# Side-chain replacements in a minibinder against a lipocalin-like protein

The target was a lipocalin-like domain-containing protein from a Bacteroidales bacterium.

Target sequence: MNPFTKLIFLCSILAIMASSCDDEPIETDPAKAILGKWILIEMRGMGTIKIKPNGSYIEYLKDGIMRRYDALDKEMKYTIYYFADSTLNVRIAYFEEDGTELWQKYLFKFSDKNSILTTDMSPWADAMFDVFVEKRIE

Starting binder sequence: MKFKFTEKEVFLYDVKDIKELVKQKNASKEELIELIEAMREKYKDSDLSEEERDEMIKELLDILEEVE

Computed backbone of the complex, before any changes:
């Protein structure tokens, strides 16, 4: 492929990408839509607490790996997650003594072009805060 | 593996949430007082022993002193 042909091909790809930016289809597979970095912005339940950004974040990685960065402690902690039966499932504790795992199940909803994730654990846990609103960040 | 928590496990989870709000400075003293009062009401008829509740309430009150 000569240099002129490469340039024409590359320009065609860029034009297609630019043309599709305003009409880009919204990802409907939750396992793909959740990938990336998110910040908690609100907790709901027995009250509503607005969370101000402080550098902490939640990152969902491929292959069922997620991590949480705590900006105050400057610590990264890893765990695992999966989707099943229209629920998001996250391992919240692992006890090395006997290998016991505790998992939390959430209903979930993506909104605002998959930039907002709302999770709801109320069917499985009667906690003070049971609804969490997360915003995608860059 | 189980996805349903005992009342004690949910209570400890709720305490952890309040402590995290304090650590992250995401709640005012007035909001924390309201949350602790709501927590007392939530668990008033719980299976927790009086001693367990008293220890947890004391721990939460100590947190409030630190917010000062």
């Amino acid at each position: 492929m000569n240099p002129f042909t490469k340039l024409i091909f590359l320009c065609s790809i860029l034009a297609i990408m630019a043309s599709s930016c305003d009409d880009e289809p919204i990802e409907t597979d939750p396992a793909k839509a959740i990938l990336g970095k998110w910040i908690l912005i609100e907790m709901r339940g027995m009250g509503t607490i607005k969370i101000k950004p402080n550098g902490s974040y939640i990152e969902y990685l491929k292959d069922g790996i997620m991590r949480r960065y705590d900006a105050l402690d400057k610590e990264m902690k890893y765990t695992i997650y999966y989707f099943a039966d229209s629920t998001l499932n996250v391992r919240i504790a692992y006890f090395e003594e006997d290998g016991t795992e505790l998992w939390q199940k959430y209903l979930f909803k993506f909104s605002d072009k998959n930039s907002i994730l709302t999770t709801d654990m109320s069917p499985w846990a009667d906690a003070m805060f049971d609804v969490f609103v997360e915003k995608r960040i860059e | 593996m189980k996805f349903k928590f005992t009342e004690k496990e949910v209570f400890l989870y709720d305490v952890k949430d309040i402590k995290e709000l304090v650590k992250q400075k995401n709640a005012s003293k007035e909001e924390l007082i309201e949350l602790i009062e709501a927590m007392r009401e939530k668990y008033k008829d719980s299976d927790l022993s009086e001693e367990e509740r008293d220890e947890m309430i004391k721990e939460l009150l100590d947190i409030l002193e630190e917010v000062e």

All structures and binding effects were computed rather than measured, and could be mistaken.

## K4G, D17Q, K23R and L35Y

Swapping in K4G, D17Q, K23R and L35Y left a stronger predicted binder. On the binder's second helix, L35 had rested against target M128 and F129; the larger tyrosine kept F129 and reached M46 and I49. R23 preserved the salt bridges to target D70 and D73 and added packing on L72. G4 and Q17 made little contact, although the binder's N-terminal loop gained backbone hydrogen bonds. Broader nonpolar coverage may have helped, but no replacement was isolated. All four were carried forward in the new incumbent.

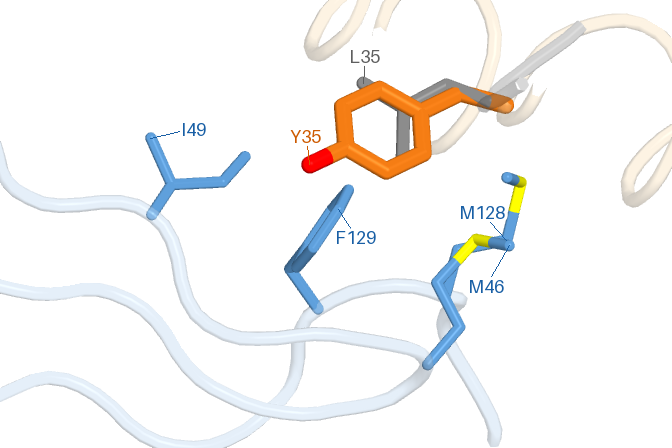
L35Y beside target M46, I49, M128 and F129, with the old side chain gray, the new one orange and target residues blue. Each close-up shows one of several predicted models, with close polar atoms joined by dashes; only those that persist from model to model count as bonds in the text.

## F5W, Q17L, Y35L and K42Y

With F5W, Q17L, Y35L and K42Y, predicted affinity worsened sharply. Returning to L35 gave up target M46 and I49, while W5 lost target L102 but hydrogen-bonded to Q104. L17 gained packing on target M43 and F129, and Y42 on M46 and D126. These gains may not have offset the smaller side chain at 35.

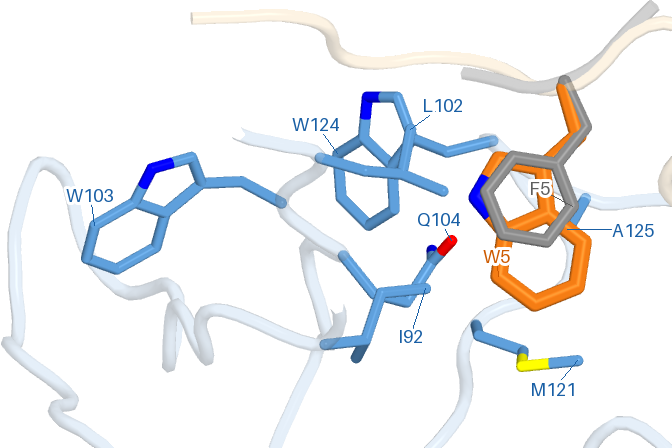
F5W among target I92, L102, Q104 and A125.

## F3T and R23L

The complex bearing F3T and R23L was likely looser than the incumbent's. In the N-terminal loop, F3 had lain against target N89, W103 and K105, of which threonine kept only K105. On the first helix, uncharged L23 could not pair with target D70 and D73. Either loss could have contributed.

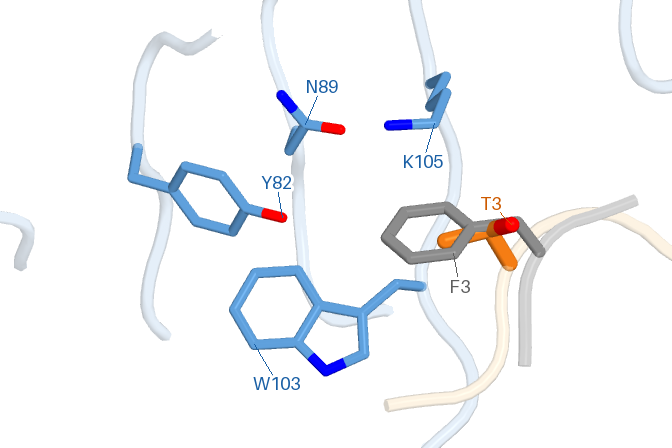
F3T near target N89, W103 and K105.

## M1N and K2V

Once M1N and K2V were introduced, the binder was predicted to bind about as before. M1 had touched target W103, and K2 had made backbone hydrogen bonds to E101 and W103. Neither new residue held a lasting contact, suggesting that the binder's tip was dispensable. The incumbent was retained.

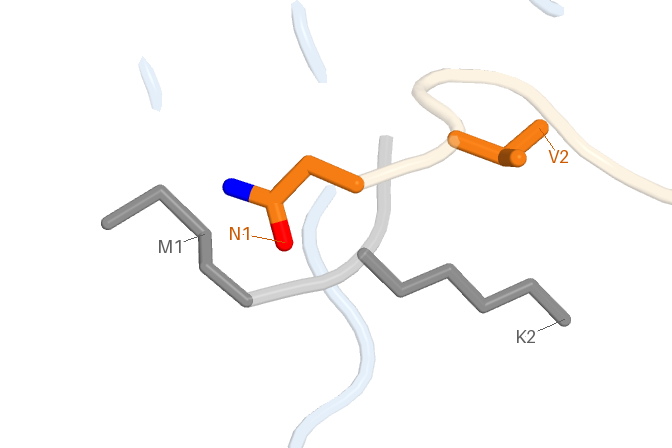
K2V and M1N, with the old binder laid onto the new pose and no target residue close enough to draw.

## K2V and K42F

Introducing K2V and K42F left a weaker predicted binder. This time V2 preserved the contacts of K2. On the second helix, F42 lay against target M46, D126, A127 and M128 but lost the lysine's hydrogen bond to the D126 backbone. Since K2V had been tolerated alongside M1N, K42F was the likelier cause.

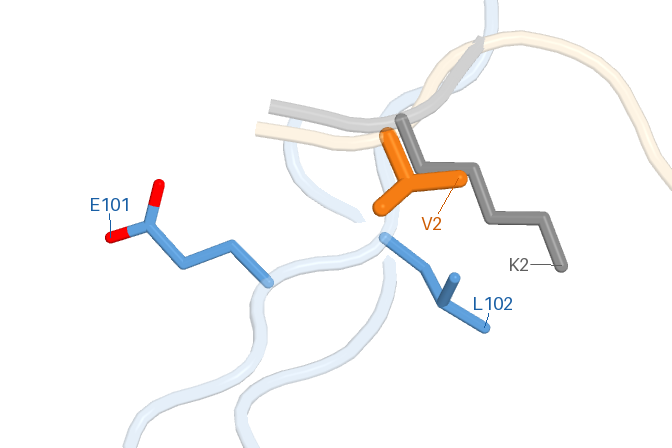
K2V beside target E101 and L102.

## F5M and D14E

With F5M and D14E, predicted affinity improved. M5 kept only target I92 of the phenylalanine's partners, while E14, like the aspartate, packed on target A127 and M128 and bonded to the M128 backbone. Elsewhere, binder G4 gained a backbone hydrogen bond to target W103, and binder Q17 one to the F129 backbone. Flexible methionine may have let the loop settle differently, although the two effects were not separated. Both replacements entered the incumbent.

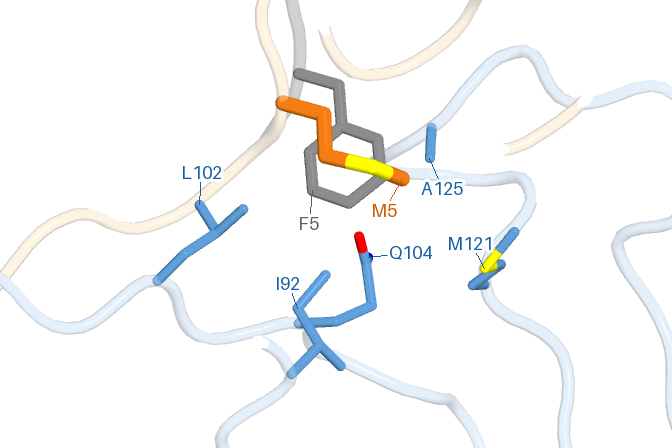
F5M among target I92, L102, Q104 and A125.

## Q17L and Y35I

The complex carrying Q17L and Y35I was likely looser than the incumbent's. L17 packed on target M43 and F129 but had no amide to bond with the F129 backbone. I35 kept target M46 and F129 while losing I49 and M128. As with leucine, an aliphatic residue at 35 covered less of this patch.

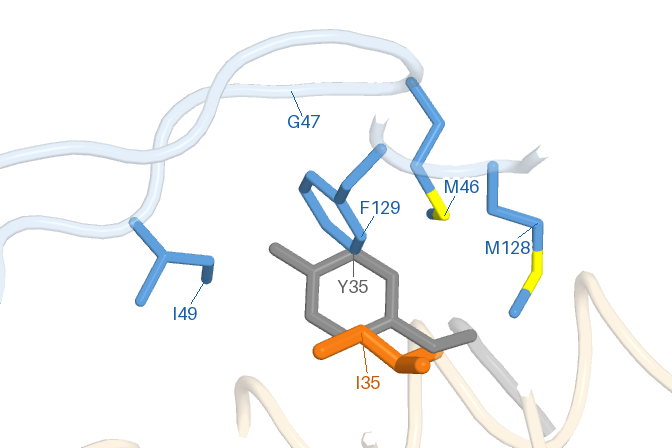
Y35I facing target M46, I49, M128 and F129.

## Y13Q and M39A

Once Y13Q and M39A were introduced, the binder was predicted to bind far more loosely. On the first helix, Y13 had spanned target M121 and A127, whereas glutamine reached only M121. Position 39 only grazed target M128 before and after. The lost ring was a plausible cause, although alanine might also have weakened the binder's own packing.

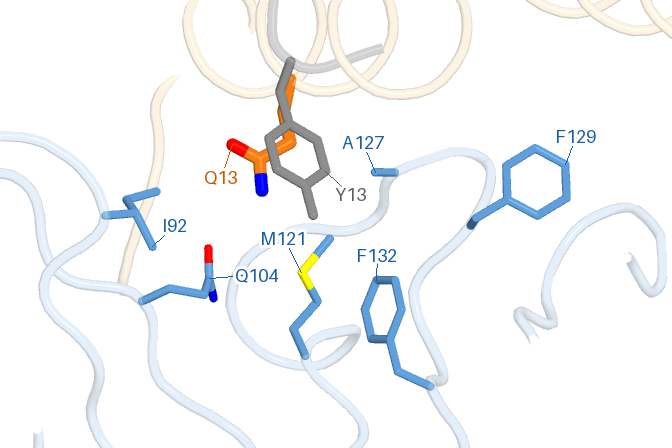
Y13Q near target M121 and A127.

## V10L, E31K, Y35H and A38P

Swapping in V10L, E31K, Y35H and A38P left a much weaker predicted binder, in a different pose. L10 lost target A127, P38 lost M46, and the smaller, more polar H35 lost I49 and F129. Position 31 remained peripheral. Proline may have distorted the second helix, but the altered pose obscured individual effects.

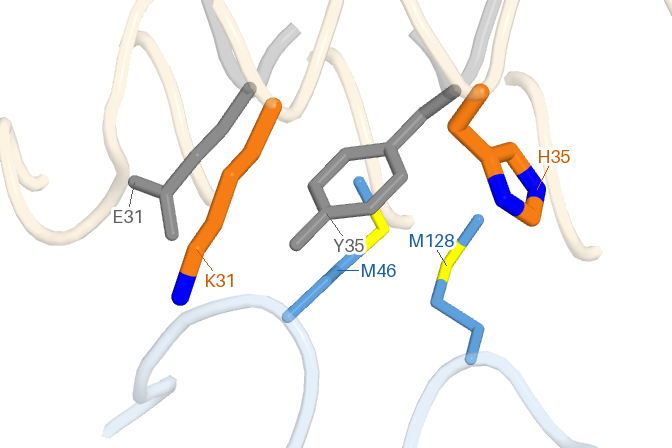
Y35H and E31K near target M46 and M128, with the old binder laid onto the new pose.

## Q24R and N26H

With Q24R and N26H, predicted affinity worsened. R24 turned a marginal contact into a salt bridge with target D70. In the loop between the helices, H26 still packed on target I51 but lost the asparagine's hydrogen bond to the K52 backbone, and binder K25 also lost its bond to K52. The added charge pair apparently did not compensate.

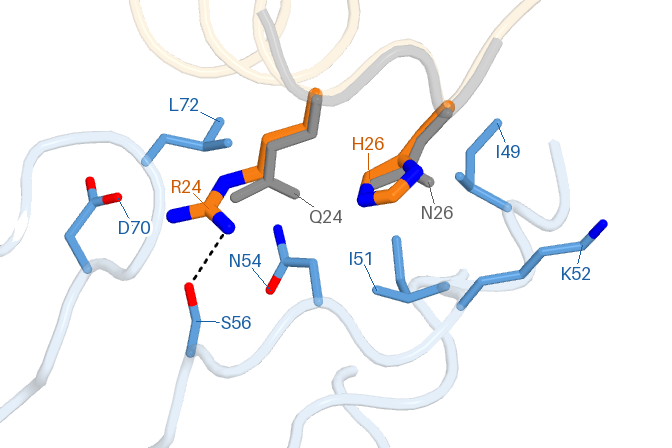
N26H and Q24R near target I51, K52 and D70.

## E9W, R23K, Q24Y and K42H

The complex bearing E9W, R23K, Q24Y and K42H was likely far looser than the incumbent's. W9 gained packing on target F95 and L102, Y24 hydrogen-bonded to target S56 and D70, and K23 preserved the arginine's contacts. H42 still bonded to target D126, though without a salt bridge, and binder Q17 lost its bond to target F129. With so much gained, the contacts did not readily explain the decline.

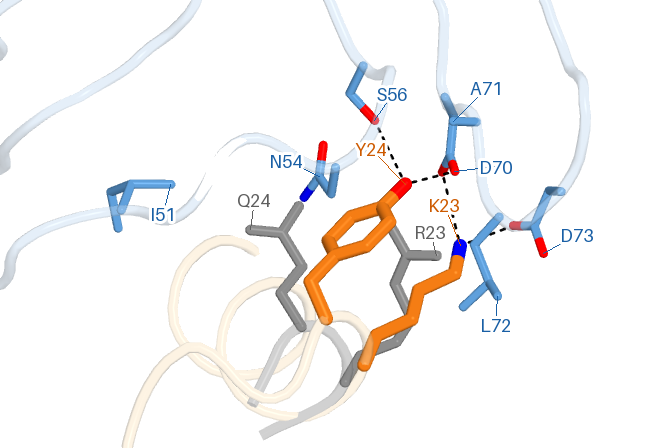
R23K and Q24Y near target S56, D70, L72 and D73.

## E9Q and N26H

Once E9Q and N26H were introduced, the binder was predicted to bind more loosely. Q9 made closer contact with target L102, but H26 again lost the bond to the target K52 backbone, and the N-terminal loop shed hydrogen bonds. A second decline with histidine suggested that asparagine suited position 26 better, although N26H was never tried alone.

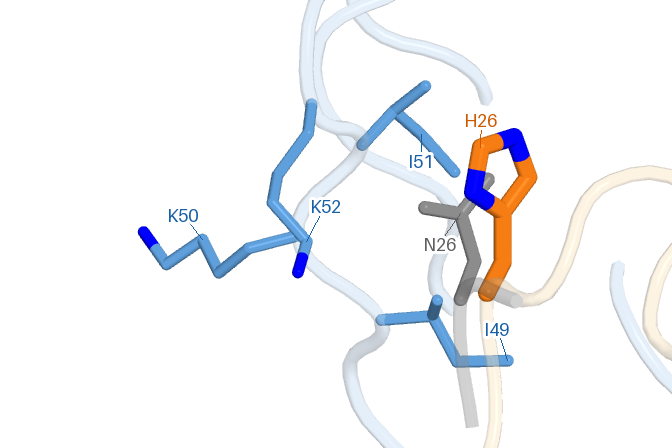
N26H beside target I51 and K52.

## F3L, Q17K, I18M and K42L

Introducing F3L, Q17K, I18M and K42L left a much weaker predicted binder. The original residues had engaged target W103 and K105, F129, M128 and D126, respectively. The candidate could not be placed reliably on the target, so its contacts offered no explanation.

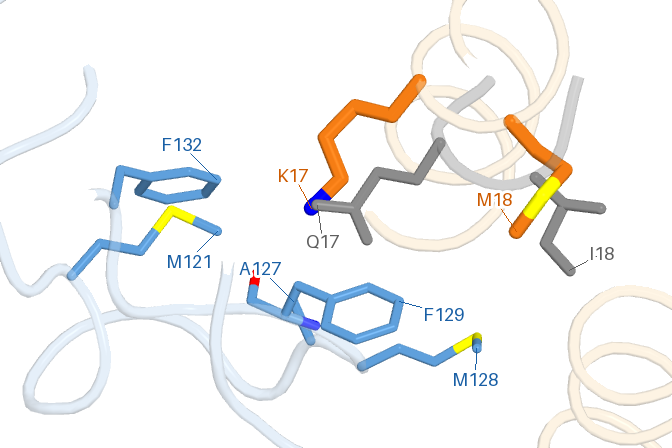
Q17K and I18M near target M128 and F129.

## F3G, K25R, E31D and K42N

With F3G, K25R, E31D and K42N, predicted affinity worsened and the pose shifted. G3 lost target W103 and K105, and R25 lost K52, while D31 gained packing on target I49. The shorter, neutral N42 rested on target M128 instead of bonding to D126, again suggesting a role for the lysine's reach and charge.

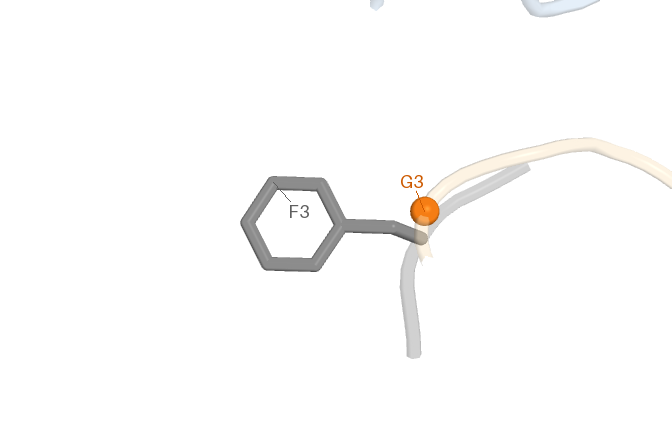
F3G, with the old binder laid onto the new pose and no target residue near enough to draw.

## K2R, F3G, Y13F and Y35F

The complex carrying K2R, F3G, Y13F and Y35F was likely no different in strength from the incumbent's. F13 kept target M121 and A127 and added Q104, while F35 retained all the tyrosine's partners. The rings therefore seemed to matter more than their hydroxyls. R2 and G3 gave up target W103, but G3 and binder M5 formed backbone bonds to target W124, perhaps compensating. The incumbent stood.

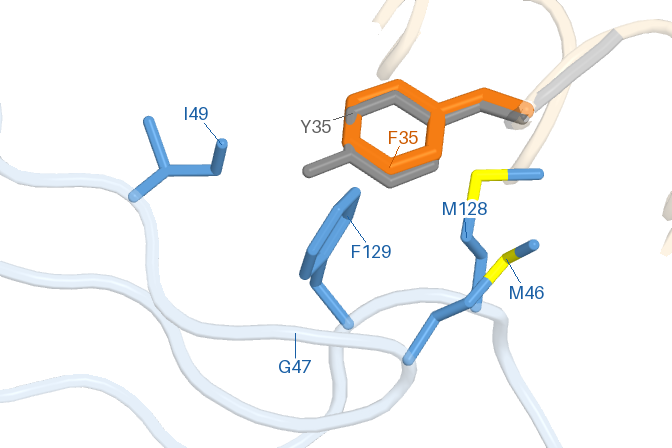
Y35F facing target M46, I49, M128 and F129.

## Y13L and I18L

Once Y13L and I18L were introduced, the binder was predicted to bind more loosely. L18 packed on target M128 as isoleucine had, but L13 lost target A127, and binder K42 lost its salt bridge. Leucine's resemblance to glutamine at 13 suggested that hydrophobicity alone could not replace a ring.

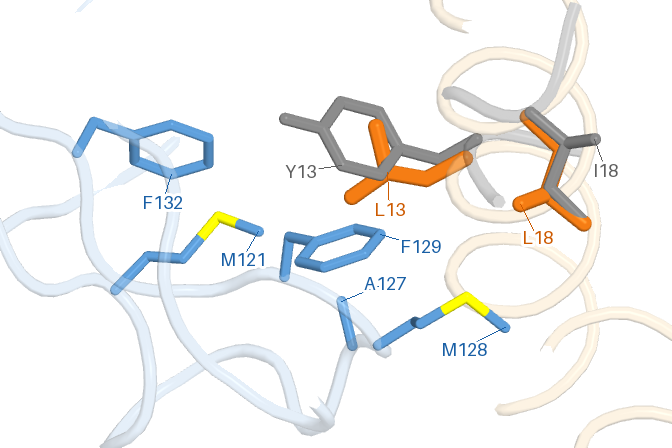
Y13L and I18L near target M121, A127 and M128.

## K2Y, E9A, V10M and A38S

Swapping in K2Y, E9A, V10M and A38S left a much weaker predicted binder. Y2 kept the lysine's contacts, S38 still met target M46, and A9 lost only a glancing contact with target L102. M10 extended from target A127 to A125 and D126. These modest changes did not account for so large a decline.

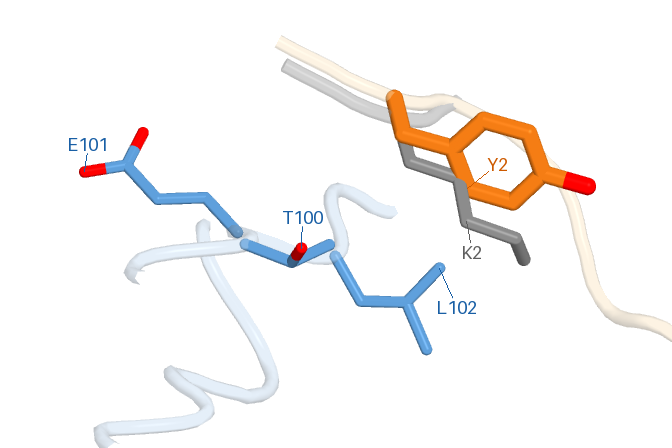
K2Y beside target E101 and L102.

## K2M, Y13L, N26R and E34D

With K2M, Y13L, N26R and E34D, predicted affinity worsened. R26 kept target I51 and K52 and reached L40 and N54, while position 34 stayed marginal. However, M2 and its binder neighbours M1 and F3 lost their contacts around target W103, and L13 again missed target A127. These losses may have outweighed the arginine's gains.

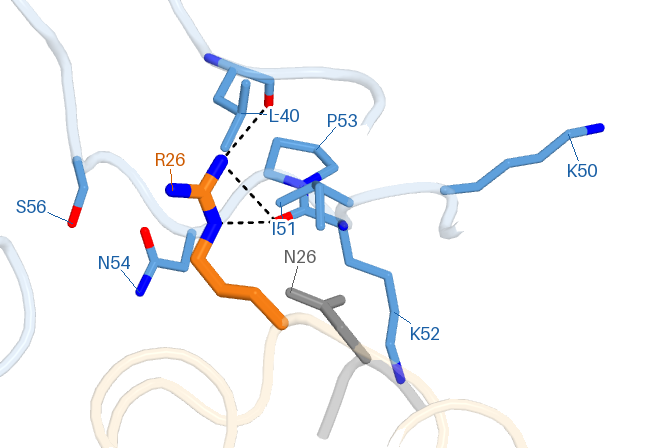
N26R near target L40, I51, K52 and N54.

## F3G, T6S, L12K and N26F

The complex bearing F3G, T6S, L12K and N26F was likely looser than the incumbent's. Positions 6 and 12 stayed off the interface. G3 lost its packing on target W103 and K105, and F26 kept target I51 but could not supply the side-chain bond to K52. Because F3G had appeared in a neutral candidate, N26F was a plausible, unisolated contributor.

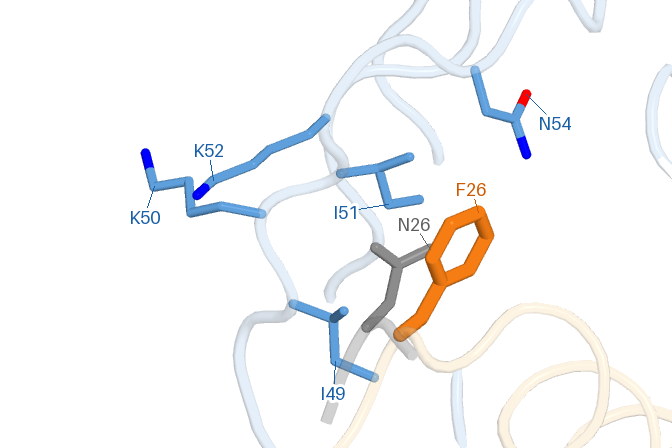
N26F beside target I51 and K52.

## The resulting design

The best design carried K4G, F5M, D14E, D17Q, K23R and L35Y. It was predicted to bind far better than the starting binder, with a confidently modelled interface.

Final binder sequence: MKFGMTEKEVFLYEVKQIKELVRQKNASKEELIEYIEAMREKYKDSDLSEEERDEMIKELLDILEEVE

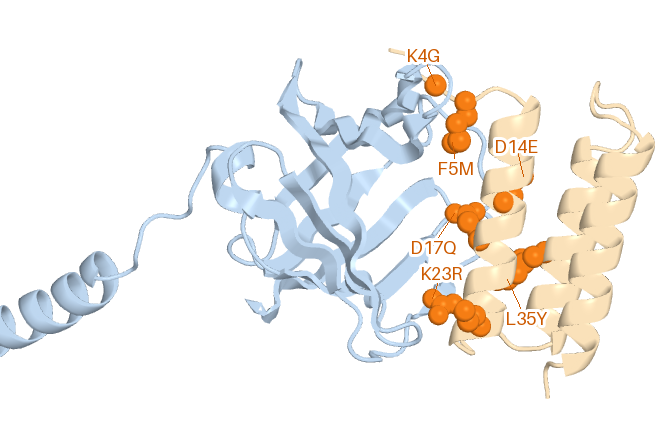
The final complex, with the target pale blue, the binder pale orange and side chains that differ from the start shown as orange spheres.

## What the predictions favored

The predictions favored nonpolar coverage of the target's methionine-rich surface, edged by polar contacts, although every inference came from combined replacements. Tyrosine or phenylalanine suited binder position 35, against target M46, I49, M128 and F129, and position 13, against target M121 and A127. Binder V10, I18, L21 and A38 completed this packing.

Around it, the favored design used E14 and Q17 to bond to the backbones of target M128 and F129, and N26 to bond to that of target K52. It placed positive side chains at 23, facing target D70 and D73, and at 42, facing D126. The N-terminal loop, with G4 and M5, lay along the target strand at W103 and tolerated some variation at positions 1 to 3.

Predicted binding fell in candidates that put glutamine or leucine at 13, or leucine, isoleucine or histidine at 35. It also fell in those that removed the charge at 23, replaced Q17, N26 or K42, enlarged V10 or put proline in the second helix. Extra contacts from bulky side chains were not, in themselves, a sign of tighter predicted binding.